# Nanobody variants against a transcriptional regulator

The target is a transcriptional regulator, or possibly one domain of it. Its binding site spans helices and loops, where nonpolar side chains mix with aspartates and arginines.

Target sequence: MTSPAPLPSRLIGVTDRIPPSLSLLRGPSQGAVRLPLRLAWSGLTEFDVADARQRLTLYRTLMDCGQLDDIVRYVNAALFRRDWPRIRRLTARRVVAVWERRLPELTA

Starting nanobody (VHH): QLQLVESGGGLVQAGGSLRLSCTASGSFLNSGWFRQGPGKEREFVAYILRSRGRLYYADSVKGRFTISRDNAKNTLYLQMNSLKSEDTAVYYCAAESYALEVALVWGKGTRVTVSS

The predicted pose of the binder on its target:
């Protein structure tokens, strides 16, 4: 398998938000999550984690705009792994490559 | 390419301490320590973000291990205190290089054996 093309320097910051292991994630597996306003770009601040559509929006928002601490706090490891096939289809190919390179368990 | 060389591993009695070093051939970005125990999968131990120096630890080592870095020496450290037999593993240093590729560069590992 050939290595992916080098990422532009702007994308180096993407790896700052990728946890070194899914075992670091502490997010709830059910119930509501309320995001701080600094992350509420869509206008929506509250997400029902049991609802697959709301959860997808939550996790994609965190990947796009969150700091590593936010991802650790709000993302559940099992749910993120389960959602990954959907998330990867909706995420820029360059970003997906970075996440999958750093977290091979996402494609296991 | 960035090269990483670990040192400081060895045999130590339970309750003892060791300090691991990882010397890099150049500057690096985010970095951390991982370990692989006998018959086990490699697992996360500790991680440090280059920006702001934010630290992350696996639950199994929190309060006992301390990661740090010295940017002037291109060196990453792991201070391991209150060692337990379950800490026995090969410890690997891993770091992001300034190259635009996102893969972690890995050292070859240093063995830590904790005897009881």
């Amino acid at each position: 398998m050939t290595s992916p093309a080098p990422l532009p320097s702007r994308l180096i910051g993407v790896t700052d938000r990728i946890p070194p292991s899914l075992s670091l994630l502490r997010g709830p597996s059910q119930g509501a999550v309320r995001l701080p306003l600094r992350l509420a770009w869509s206008g929506l601040t509250e997400f029902d984690v049991a609802d697959a559509r709301q959860r997808l929006t939550l996790y994609r928002t965190l990947m796009d705009c969150g700091q590593l601490d936010d991802i650790v706090r709000y993302v559940n490891a099992a749910l993120f792994r389960r959602d990954w096939p959907r998330i990867r289809r909706l995420t820029a190919r360059r970003v997906v490559a970075v996440w999958e390179r750093r977290l091979p368990e996402l494609t296991a | 390419q960035l090269q990483l060389v670990e040192s400081g591993g060895g045999l130590v009695q339970a309750g003892g301490s060791l300090r691991l070093s990882c010397t890099a051939s150049g500057s690096f970005l985010n970095s951390g320590w991982f370990r692989q125990g006998p018959g086990k999968e490699r697992e996360f131990v500790a991680y440090i973000l280059r920006s702001r120096g934010r630290l992350y630890y696996a639950d199994s080592v929190k309060g006992r291990f301390t990661i740090s870095r010295d940017n002037a020496k291109n060196t990453l450290y792991l201070q391991m205190n209150s060692l337990k037999s379950e800490d026995t593993a090969v410890y690997y240093c891993a770091a992001e290089s300034y190259a635009l590729e996102v893969a972690l560069v890995w050292g070859k590992g240093t063995r830590v054996t904790v005897s009881s």

Residues are numbered sequentially along each chain, without an antibody numbering scheme. However plausible they seem, all structures and binding effects here are computed, not measured.

At the start, binder F44, Y47, L49 and Y56 cover a nonpolar patch made of target P20, L24 and L68. Binder R54, D59 and E96 form salt bridges with target D69, R26 and R102, respectively. Each design is made from, and compared with, the best design so far.

## N to M at position 30

This change is expected to reduce affinity, so the starting design stays. Binder N30 hydrogen bonds to target D16, whereas methionine finds no lasting partner. The lost bond is a likely cause, but the nanobody also shifts and trades several other contacts, which blurs the explanation.

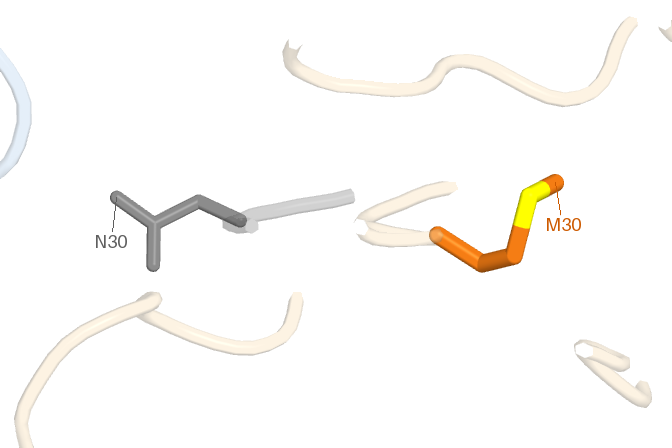
N to M at position 30, with the old binder overlaid on the new pose, the old side chain gray and the new one orange; target residues, blue in close-ups, are too distant to appear here. Here and below, any dashes link polar atoms that lie close in one sampled model; the discussion ignores those that don't recur across predictions.

## Y to K at position 56

Lysine is predicted to diminish binding greatly and is not kept. Binder Y56 rests against target L24 and L68 and hydrogen bonds to D69. With lysine, the complex cannot be modelled reliably, so its contacts are unknown. A charge beside two leucines is probably costly, since they cannot replace the water it sheds.

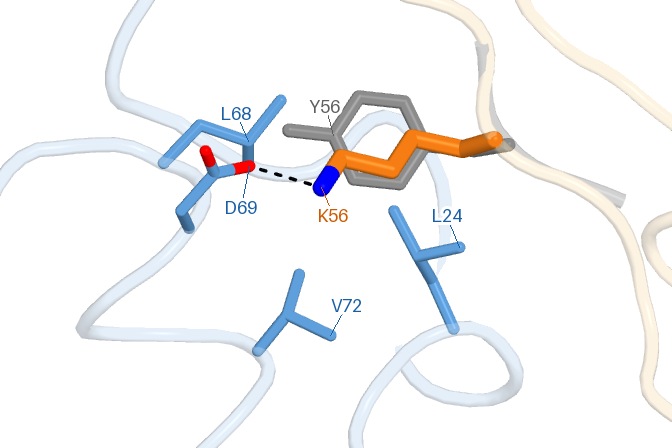
Y to K at position 56, with target L24, L68, D69 and V72.

## Y to W at position 56

Tryptophan here is expected to reduce affinity, and tyrosine stays. The larger ring still touches target L24 and L68, but the hydrogen bond to D69 disappears, and binder L49 loses contact with target L68. The extra bulk may fit this patch poorly.

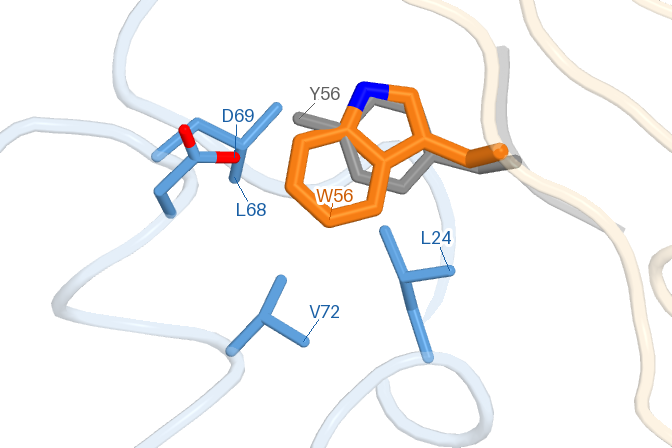
Y to W at position 56, with target L24, L68, D69 and V72.

## Y to I at position 56

With isoleucine, predicted binding is about the same, and the change is not adopted. Binder I56 lies against target P20 and L24, while binder S51 gains a hydrogen bond to target D16. As with tryptophan, the bond to target D69 and binder L49's contact with target L68 are lost, so those losses alone need not be costly. A suitably sized nonpolar surface seems to matter more.

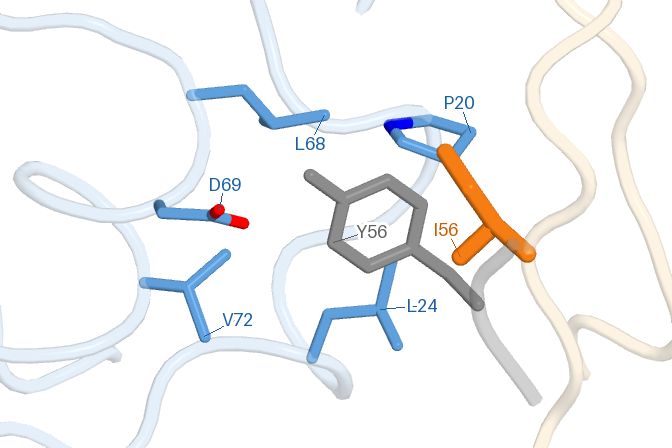
Y to I at position 56, with target P20, L24, L68, D69 and V72.

## E to T at position 101

Expected affinity hardly moves, so glutamate remains. Neither side chain holds a steady contact with the target in this setting, which may be why removing the charge matters so little.

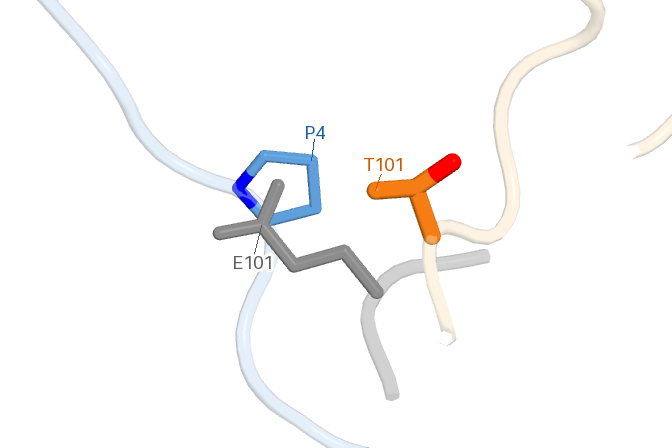
E to T at position 101, with target P4.

## L to F at position 104

Phenylalanine is predicted to boost binding, and this becomes the best design so far. Binder L104 touches only target R102, while F104 reaches P20 as well. An aromatic face suits both a proline ring and the flat end of an arginine, so spanning the two plausibly helps.

Other new contacts may contribute. Binder Y47 meets target L68, binder S51 hydrogen bonds to target D16, and a backbone hydrogen bond links binder V102 to target R102.

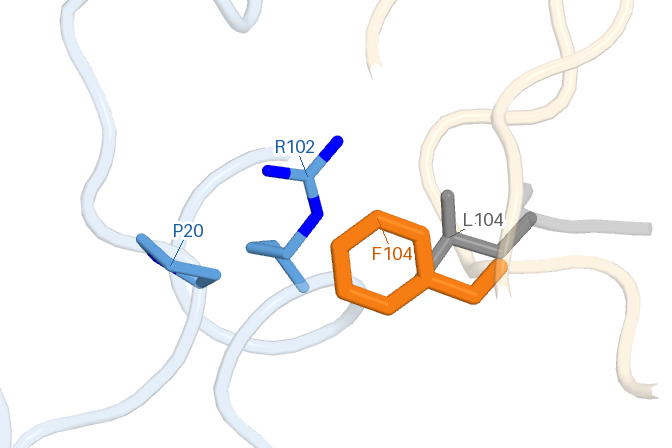
L to F at position 104, with target P20 and R102.

## L to K at position 49

Made in the design carrying F104, this change is expected to reduce affinity and is dropped. Binder L49 sits against target D16 and L68. Lysine gives up that packing and hydrogen bonds to the D16 backbone, without forming a salt bridge. Hydrogen bonds from binder E96 to target T15 and from binder V102 to target R102 also go. One new polar contact apparently cannot repay these losses.

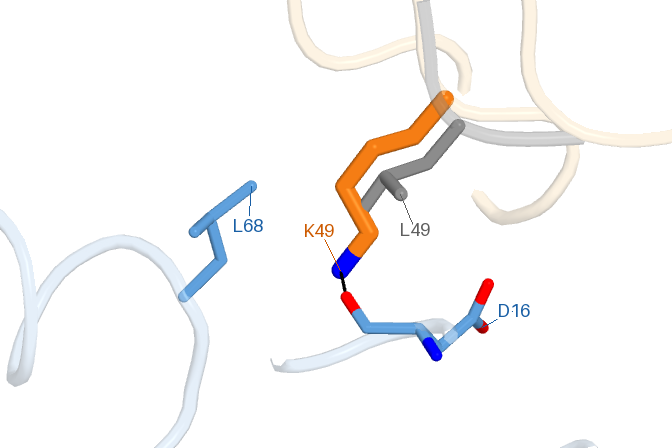
L to K at position 49, with target D16 and L68.

## V to G at position 102

Glycine is expected to enhance affinity, and it joins F104 in the best design so far. Binder V102 touches target T15, V98 and R101. Glycine loses this packing but keeps the backbone hydrogen bond to target R102, and neighbouring binder E101 gains one to target R101. Having no side chain, glycine can adopt backbone angles that valine cannot, which may let the loop settle against the two arginines.

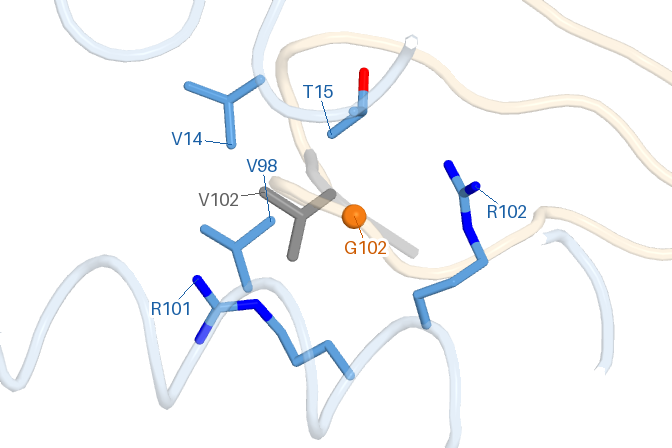
V to G at position 102, with target V14, T15, V98, R101 and R102.

## L to T at position 55

No appreciable change in binding is predicted, and leucine is retained. Although it is next to binder Y56, this position makes no stable target contact with either side chain.

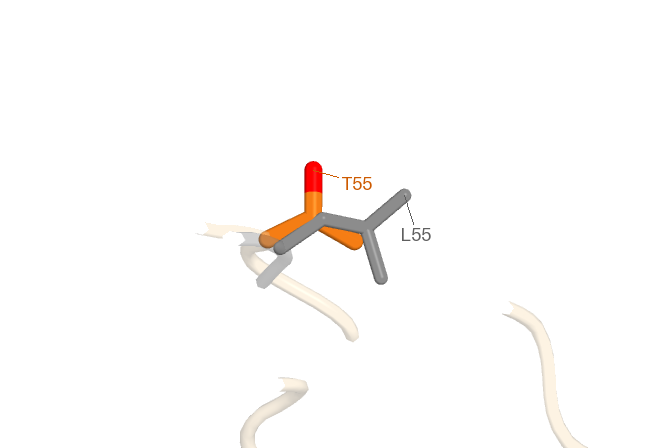
L to T at position 55, with no target residue near enough to draw.

## Y to F at position 47

Removing the hydroxyl leaves expected affinity about level, so tyrosine stays. Binder Y47 contacts target P20 and L68 and hydrogen bonds to R102. Phenylalanine keeps only the P20 contact, suggesting that the other two are dispensable.

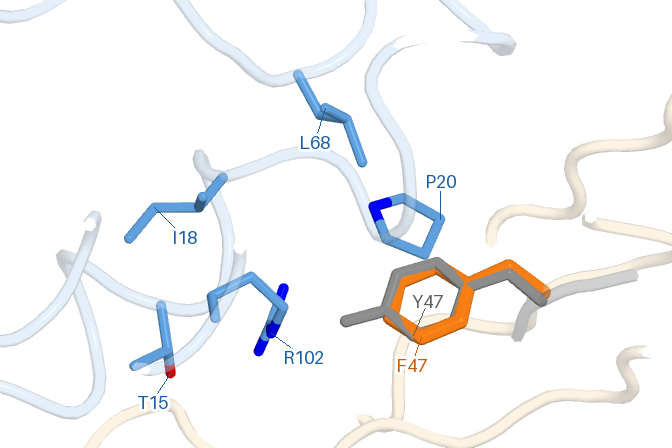
Y to F at position 47, with target T15, I18, P20, L68 and R102.

## Y to M at position 47

Methionine is predicted to diminish binding and is set aside. Like phenylalanine, it retains only the contact with target P20, so the contact partners do not explain the difference. A rigid aromatic ring may cover proline better than a flexible chain does.

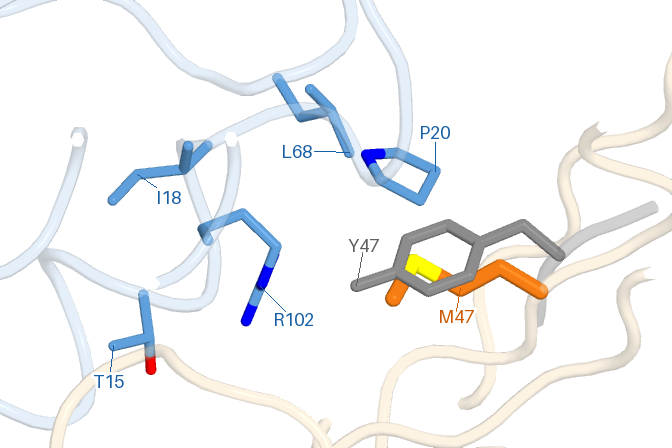
Y to M at position 47, with target T15, I18, P20, L68 and R102.

## S to T at position 51

This design is predicted to bind about as well as the best so far, and serine remains. Both side chains only graze target D16. Binder R50 gains a salt bridge with that aspartate, and binder E101 meets target L7, yet these additions bring no clear computed benefit.

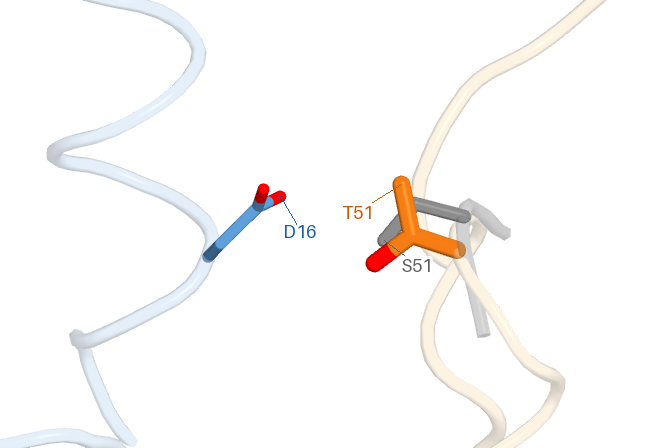
S to T at position 51, with target D16.

## Y to R at position 56

Arginine is expected to reduce affinity sharply and is not kept. It forms a salt bridge with target D69 and touches V72, but abandons the tyrosine's packing on target L24 and L68. Together with lysine and isoleucine, this suggests that covering the nonpolar patch matters more than pairing with the nearby charge.

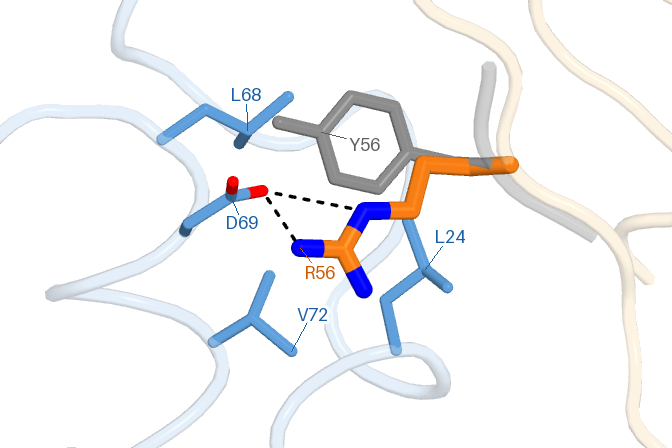
Y to R at position 56, with target L24, L68, D69 and V72.

## E to D at position 101

Shortening this side chain has little predicted effect on binding, so glutamate stays. In the best design so far, binder E101 touches target L11 and makes both a salt bridge and a backbone hydrogen bond with target R101. Aspartate merely rests against that arginine. New packing of binder R54 on target D69 and binder L100 on target I12 may compensate.

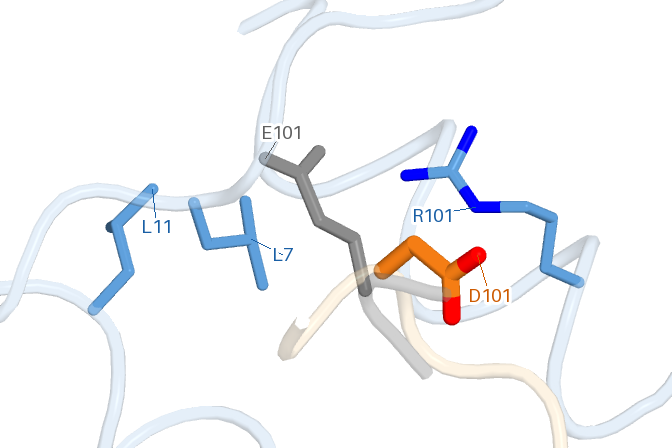
E to D at position 101, with target L7, L11 and R101.

## A to W at position 103

Affinity is expected to stay much the same, and alanine is kept. Both residues lie against target R101, so the large ring finds no additional partner. Binder E96 gains packing on target R102, to no evident advantage.

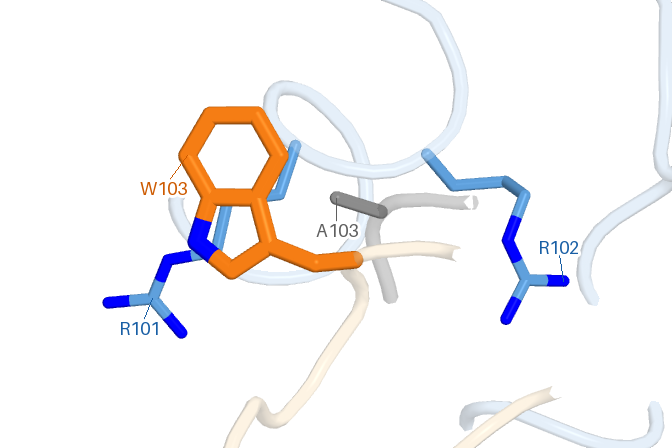
A to W at position 103, with target R101 and R102.

## L to G at position 29

Glycine leaves predicted binding essentially unchanged and is not carried forward. Neither residue engages the target steadily, which fits the outcome. Binder E96 again picks up packing against target R102.

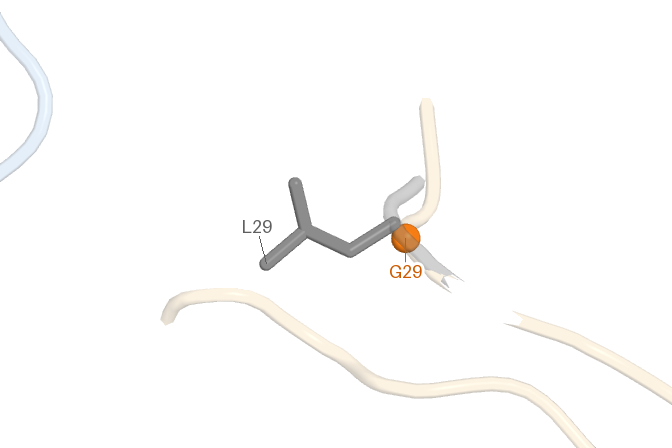
L to G at position 29, with no target residue near enough to draw.

## The best design overall

The best design carries two changes, L to F at position 104 and V to G at position 102. Together they are predicted to boost binding greatly over the start, and the interface is modelled with confidence.

Final sequence: QLQLVESGGGLVQAGGSLRLSCTASGSFLNSGWFRQGPGKEREFVAYILRSRGRLYYADSVKGRFTISRDNAKNTLYLQMNSLKSEDTAVYYCAAESYALEGAFVWGKGTRVTVSS

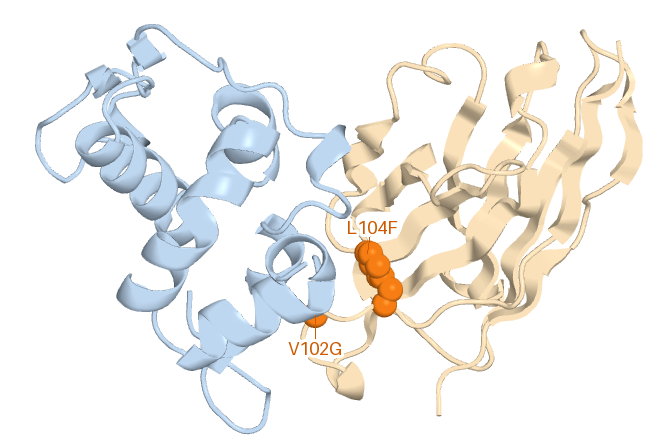
The whole final complex, with the target pale blue, the binder pale orange and the side chains that differ from the start as orange spheres.

## What this target wants from a binder

The predictions favor nonpolar cover over target P20, L24 and L68. On the binder, that means an aromatic ring at position 47, leucine over lysine at 49, tyrosine or isoleucine at 56, and phenylalanine over leucine at 104. Beside target R101 and R102, they favor glycine over valine at binder position 102, probably because it eases backbone hydrogen bonding. Near target D16, they prefer a hydrogen-bonding asparagine at binder position 30.

Binder F44 and the salt bridges from binder R54, D59 and E96 also belong to the modelled interface, although no design tests them directly. Binder positions 29, 51, 55, 101 and 103 tolerate the changes tried without a clear gain.

The predictions argue most strongly against a positive charge at binder position 56, even with target D69 close by. They also disfavor tryptophan there, lysine at 49, and methionine at 30 or 47.